# Stepwise Substitution of a Nanobody Against a Bacterial DUF3892 Domain

The target was a DUF3892 domain-containing protein from Bacteria.

Target sequence: MPQQIFCINRIDHTSPHYRITHVGWPGKKIPAAQAIRNIEQKLESYFVKPPGASHFVDVIVKYREGRPYLTTEADGDKQDNLLSLPECP

Starting nanobody (VHH): QVQLQESGGGLVQAGGSLRLSCAASGYTSSIQYMGWYRQAPGKEREFVAAILREGIIYYADSVKGRFTISRDNAKNTVYLQMNSLKPEDTAVYYCAAVAYYGGWRYYWGQGTQVTVSS

The two are predicted to dock like this:
């Protein structure tokens, strides 16, 4: 079953996608590396909801310089609903 | 902006019950979920329960079967029915919401004290 992401943790502003350390939902967070593995192994999928929308946007894995990262940007649009999420408590 | 106001805290004997309320006001249409966290003295804030806009409910393992979260959509209010209270449930209980207003944010109430005497 797909899991909505409500929050992230991160440690760097220079390459923000590479520096997401965790993604989370009520009562739980997991390391970004685990979320990446879950997506690539088709074990679990994640999404976020844009503000005020009745639809959701998938979280996907992209690669930059051989390194994987989580993003909601699928088609070159730089709007990333994942990076706008609040810090996980 | 979203404002959250808790009520219903107090002193109760072990085995007793309390019902907490959290009323949301302001820009409530973009709330994705509301829920409860608690913080005991000297401890980290911990998750208790949440109810999503779609009606999906999450509980911490330590409260499953004893606490029930519910929502009155007409009042933008969530409730936490706390039964079979134990001294270890003593904490300040905070209402939380995840909502969009200039970005996705956690919003927090000011907290309500729950004290369970043995």

Every structure and every binding outcome described here was computed by a prediction model; none was measured in the laboratory.

## CDR1 beside F6 and P26

The first step was Y33A, made in the starting nanobody, whose residues are numbered sequentially along the chain. Y33 sits in CDR1, where its aromatic ring rested against the target's F6 and P26. Turning to the effect of Y33A, it was predicted to leave binding to the target about the same. The starting nanobody therefore remained the working design. In the model, A33 still met F6 but no longer reached P26. Elsewhere, the side chains of the binder's W104 and Y106 gained hydrogen bonds to the backbone of the target's S84 and E87, respectively. These new bonds may have offset the lost contact with P26.

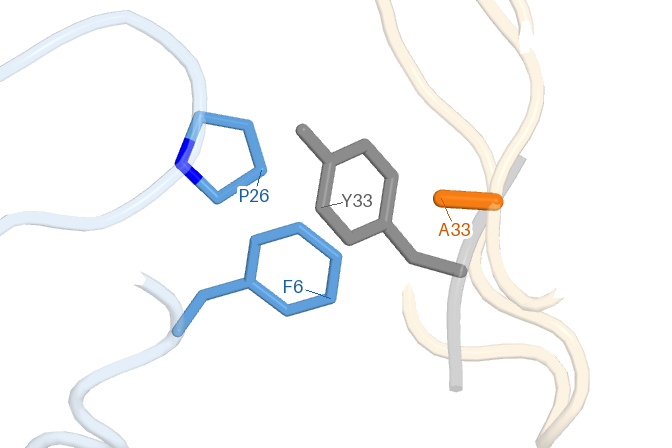
Close-up of Y33A with the target's F6 and P26; the old side chain is gray, the new one orange and the target's residues blue. These views use one predicted model apiece and draw its polar contacts as dashes; only those that persist from model to model count as bonds in the text.

## CDR3 and the proline-rich C-terminal segment

The next substitution was R105I, in CDR3. R105 made only a glancing contact with the target's P86, so its long, positively charged side chain had little visible role at the interface. For the R105I variant, the interface with the target was predicted to bind worse, and the working design was kept. The new isoleucine could not be placed with confidence. The exchange removed a positive charge and put a greasy side chain in its place, but the arginine's weak contact does not explain why that should have cost binding.

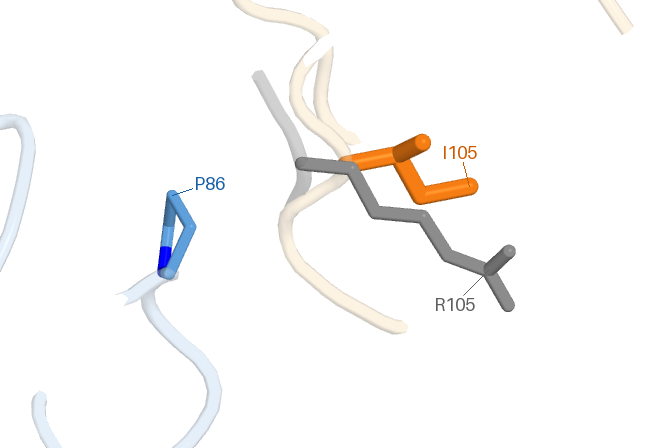
Close-up of R105I with the target's P86, the variant laid onto the earlier design's pose.

Y106F altered the neighboring CDR3 residue. Y106 lay against two target prolines, P86 and P89, and the substitution removed only its hydroxyl group, leaving the aromatic ring. Under Y106F, the predicted affinity of the binder moved upward, so F106 was carried forward into the working design. The phenylalanine kept both proline contacts. A likely reason is that the hydroxyl had no recorded partner here, so a purely nonpolar ring suited the proline surface better.

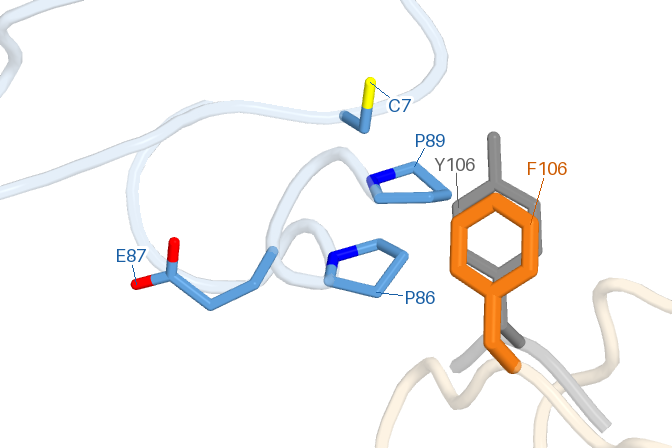
Close-up of Y106F with the target's C7, P86, E87 and P89.

## CDR2 and the edge of CDR1

L52Q followed, now in the design carrying F106. L52 belongs to CDR2, and its nonpolar side chain touched the target's F6. Binding-wise, the L52Q variant was predicted to be improved, and Q52 joined F106 in the working design. The glutamine kept the contact with F6. At the same time, the binder's R53 came close to the target's K49, a pairing of like charges that would be expected to be unfavorable. The recorded contacts therefore do not explain the gain; they show only that a polar, uncharged side chain could replace leucine without losing F6.

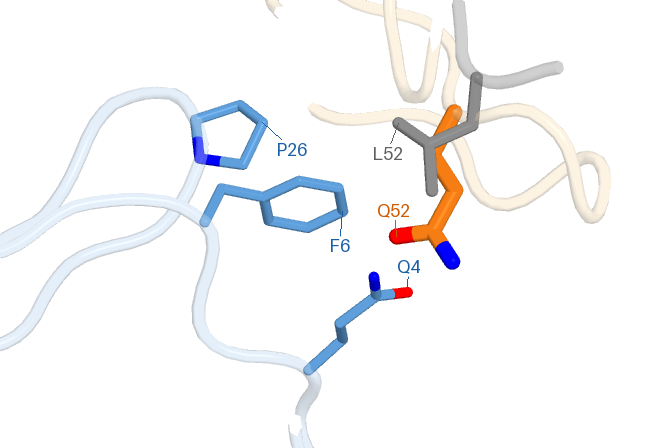
Close-up of L52Q with the target's Q4, F6 and P26.

Y58F tested another CDR2 tyrosine. In the working design, Y58 formed a hydrogen bond with the target's Q3 and also touched W25 and P26. As at position 106, the substitution removed a hydroxyl and kept the ring. The Y58F mutant was classified, by prediction, as strongly affinity-reducing, and Y58 was retained. F58 still met P26, but the hydrogen bond to Q3 and the contact with W25 were both gone. Losing the polar link to Q3 is the probable reason, since phenylalanine cannot replace it. The same chemical change thus had opposite predicted effects at positions 106 and 58, where the surroundings of the hydroxyl differed.

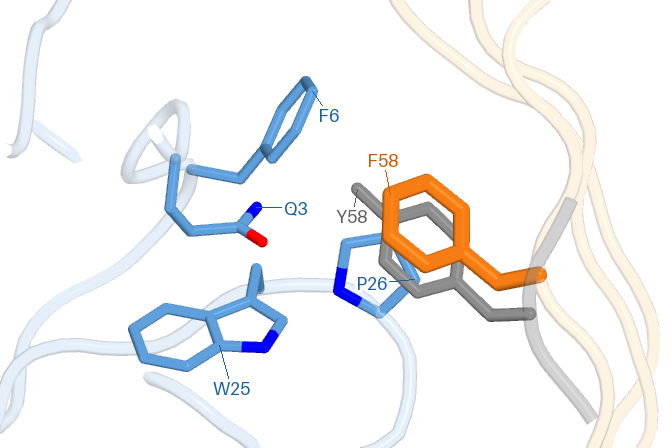
Close-up of Y58F with the target's Q3, F6, W25 and P26.

S30D was made at the edge of CDR1. S30 had no steady contact with the target, and the substitution introduced a negative charge. The predicted effect of S30D on the target was a probable wash, so S30 stayed in the working design. D30 only brushed the target's P51 and G52. Neither residue carries a side-chain charge for the aspartate to pair with, which may be why the added charge brought no clear benefit.

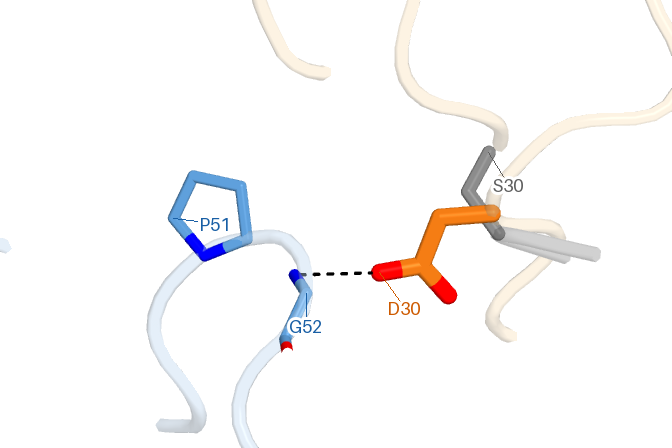
Close-up of S30D with the target's P51 and G52.

A50Y returned to CDR2, replacing one of the smallest side chains with a large aromatic one. A50 made a close contact with the target's P26. As for what A50Y did, it was predicted to hurt binding to the target severely, and A50 was kept. The model gave no reliable placement for Y50, and the contact with P26 was no longer recorded. The likeliest explanation is size: a tyrosine needs far more room than an alanine, and this position appears to have little to spare.

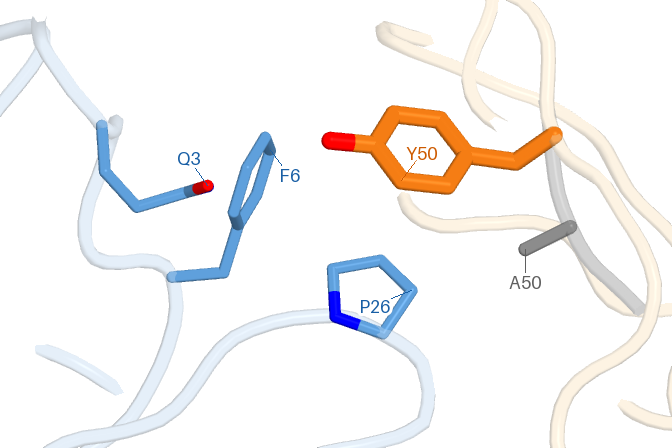
Close-up of A50Y with the target's Q3, F6 and P26.

Y33W revisited the CDR1 position of the first step, this time in the working design with F106 and Q52. Y33 again touched the target's F6 and P26, and tryptophan offered a larger aromatic surface. For the Y33W variant, the interface with the target was predicted to bind worse, and Y33 remained. W33 reached the same two residues, so the list of contacts does not account for the loss. The bulkier ring system may have fitted less comfortably, but that is only an inference.

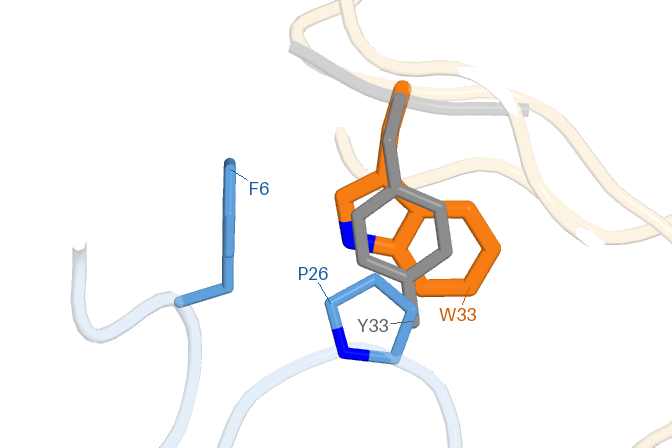
Close-up of Y33W with the target's F6 and P26.

## Across CDR3 and CDR2

F106L asked whether position 106 needed an aromatic ring or simply a nonpolar side chain. F106 lay against the target's P86 and P89. Under F106L, the predicted affinity of the binder hardly moved, and F106 was kept. L106 held on to P89 but lost P86. Meanwhile, the binder's Q32 and W104 both gained contacts with the target's K49, which may have compensated. Leucine, like phenylalanine, is nonpolar, in keeping with the character of this proline surface.

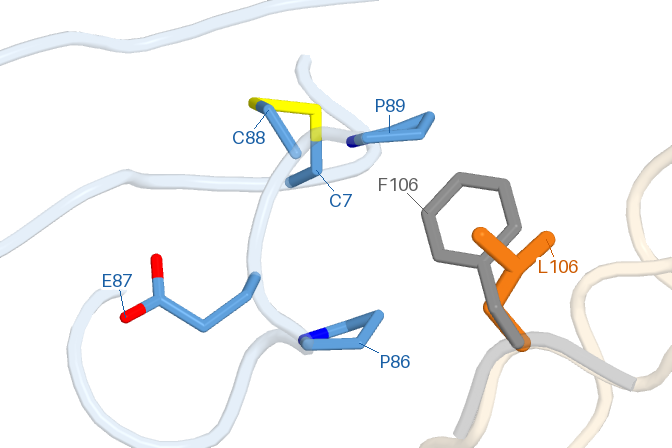
Close-up of F106L with the target's C7, P86, E87, C88 and P89.

Y58D placed a short, negatively charged side chain where Y58 had bonded to the target's Q3 and touched W25 and P26. Binding-wise, the Y58D variant was predicted to be impaired, and Y58 was retained. D58 lost both Q3 and W25 and kept only a marginal contact with P26. Aspartate is polar, but it is much smaller than tyrosine and has no ring, so it probably could not replace the combination of hydrogen bond and aromatic surface.

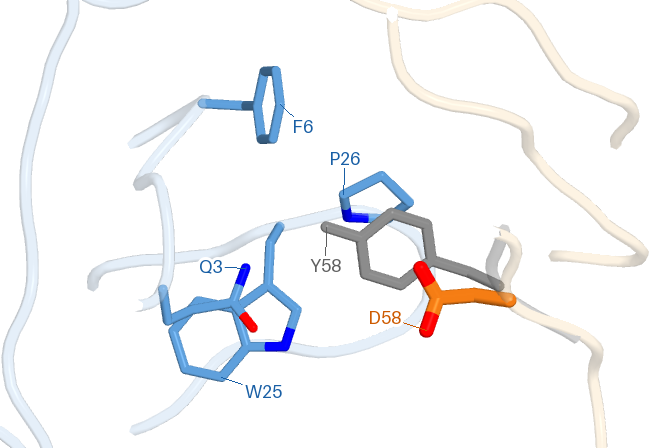
Close-up of Y58D with the target's Q3, F6, W25 and P26.

V98I added a single methylene group to a CDR3 side chain. V98 made light contact with the target's F6 and P86. The V98I mutant was classified, by prediction, as affinity-reducing, and V98 stayed. Yet I98 met both F6 and P86 more fully than valine had. The contacts therefore point the other way and do not explain the loss; more nonpolar contact was not enough by itself to improve the prediction.

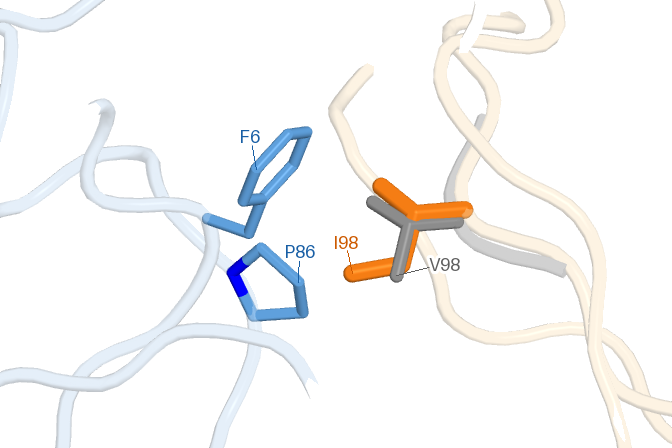
Close-up of V98I with the target's F6 and P86.

Y100D replaced a large CDR3 aromatic residue with a small acidic one. Y100 had rested against the target's P51. The predicted effect of Y100D on the target was a probable wash, and Y100 was kept. D100 still touched P51, and its side chain formed a hydrogen bond to the backbone of the target's G52. The binder's W104 also gained a contact with K49 and a side-chain hydrogen bond to that residue's backbone. These polar contacts may have balanced the loss of the tyrosine's larger surface.

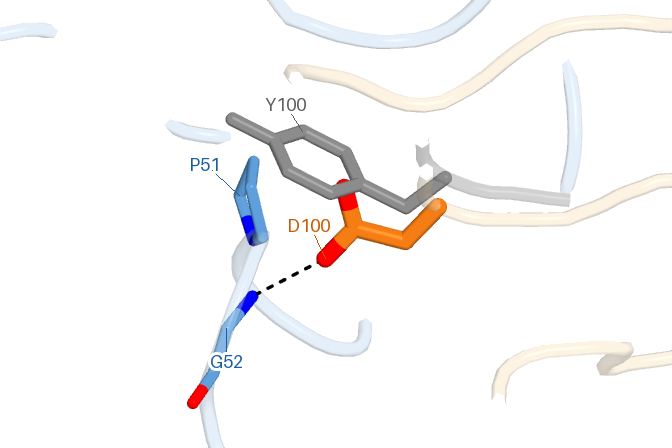
Close-up of Y100D with the target's P51 and G52.

Y58V examined the CDR2 tyrosine once more, now with a small, nonpolar and uncharged replacement. Y58 still held its hydrogen bond to the target's Q3 and its contacts with W25 and P26. As for Y58V, it was predicted to hurt binding to the target, and Y58 was retained. V58 kept only a faint contact with P26. Phenylalanine, aspartate and valine all lost the link to Q3 and the contact with W25, which makes those losses the most consistent explanation. They do not explain why phenylalanine, the closest relative of tyrosine, was predicted to fare worst of the three.

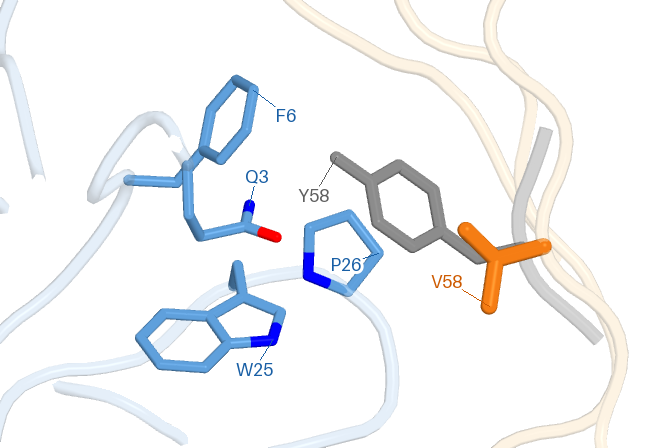
Close-up of Y58V with the target's Q3, F6, W25 and P26.

## Around F6

Q52W put the largest natural side chain at the CDR2 position where Q52 touched the target's F6. For the Q52W variant, the interface with the target was predicted to bind far worse, and Q52 stayed. W52 had no dependable placement in the model, and the contact with F6 was not recovered. Although tryptophan and phenylalanine are both aromatic, the new side chain was probably too bulky for a site that had accommodated leucine and glutamine.

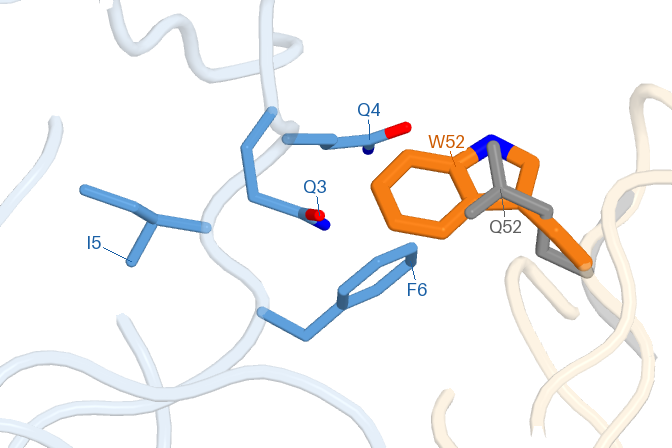
Close-up of Q52W with the target's Q3, Q4, I5 and F6, the variant laid onto the earlier design's pose.

Y33D brought a negative charge to the CDR1 position that faced the target's F6 and P26. Under Y33D, the predicted affinity of the binder moved sharply downward, and Y33 was kept. D33 could not be positioned reliably, and neither contact was retained. A charged side chain is poorly suited to two nonpolar neighbors, which is the probable reason. Alanine, which is small but uncharged, had been predicted to be tolerated here, although in the starting nanobody.

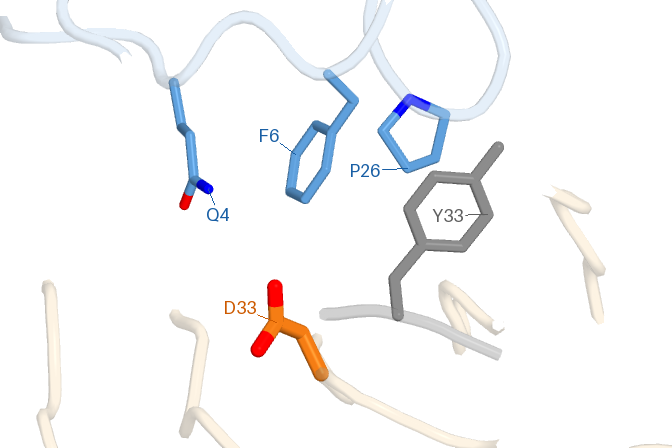
Close-up of Y33D with the target's Q4, F6 and P26.

V98L returned to the CDR3 valine that lightly touched the target's F6 and P86. Leucine has the same number of carbon atoms as isoleucine but branches one position farther along the side chain. Binding-wise, the V98L variant was predicted to be improved, and L98 joined F106 and Q52 in the working design. L98 made fuller contact with both F6 and P86. Because I98 had reached the same residues and was predicted to bind worse, side-chain shape probably mattered here as well as nonpolar bulk.

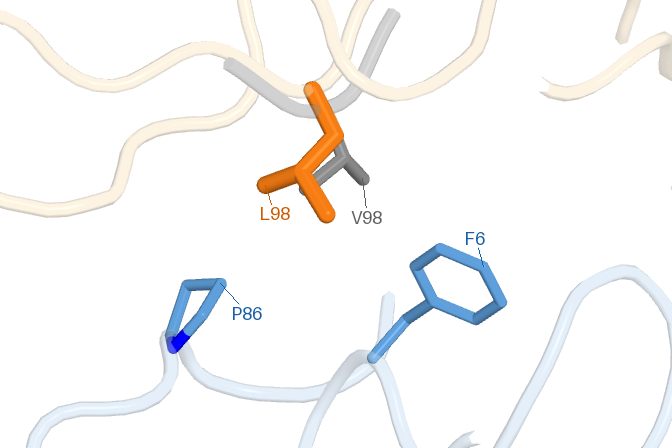
Close-up of V98L with the target's F6 and P86.

## The complete design

The overall best design was the one reached with V98L. It carried three substitutions, Y106F, L52Q and V98L, and was predicted to bind far better than the starting nanobody, with moderate confidence in the modelled interface.

Final design: QVQLQESGGGLVQAGGSLRLSCAASGYTSSIQYMGWYRQAPGKEREFVAAIQREGIIYYADSVKGRFTISRDNAKNTVYLQMNSLKPEDTAVYYCAALAYYGGWRFYWGQGTQVTVSS

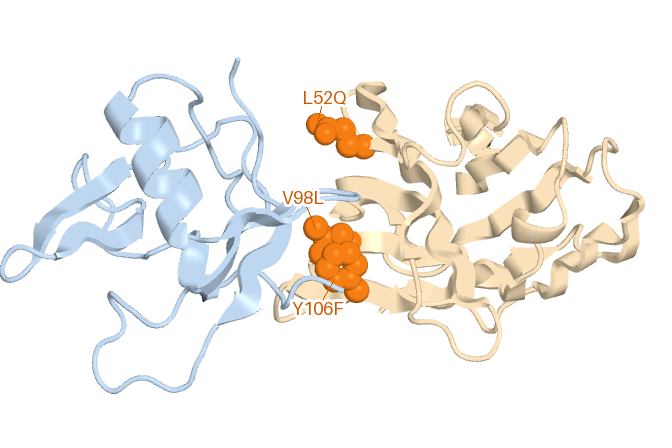
The whole final complex, with the target in pale blue, the binder in pale orange and the side chains that differ from the start shown as orange spheres.

## What this target wants from a binder

The predictions favored a largely nonpolar binding face with a few well-placed polar contacts. Around the target's F6, position 98 favored leucine over valine, and valine over isoleucine, so shape counted as well as greasiness. Position 52 favored glutamine over leucine, for reasons the contacts left open, and tryptophan there was strongly disfavored. At position 33, beside F6 and P26, tyrosine was favored over tryptophan and, by a wide margin, over aspartate; alanine was about equal to tyrosine, but only in the starting background.

Near P26, position 50 favored a small alanine over a bulky tyrosine. Position 58 favored tyrosine over all three replacements, consistent with its hydrogen bond to Q3 and its contact with W25. Against P86 and P89, position 106 favored phenylalanine over tyrosine, with leucine about as good as phenylalanine.

The edges were more forgiving. Aspartate was roughly neutral at positions 30 and 100, near P51 and G52, but unfavorable at positions 33 and 58. Arginine was favored over isoleucine at position 105, despite its slight contact. The modelled contacts of F47, E54, W104 and W108 suggest that they support the interface too, E54 through a salt bridge with the target's K49, but no substitution tested them.

For this target, then, the predictions advise against large aromatic side chains at positions 50 and 52, against an acid at position 33, and against giving up the tyrosine at position 58. They also caution against judging a substitution by its contacts alone, since Y33W and V98I kept or strengthened theirs and were still predicted to bind worse.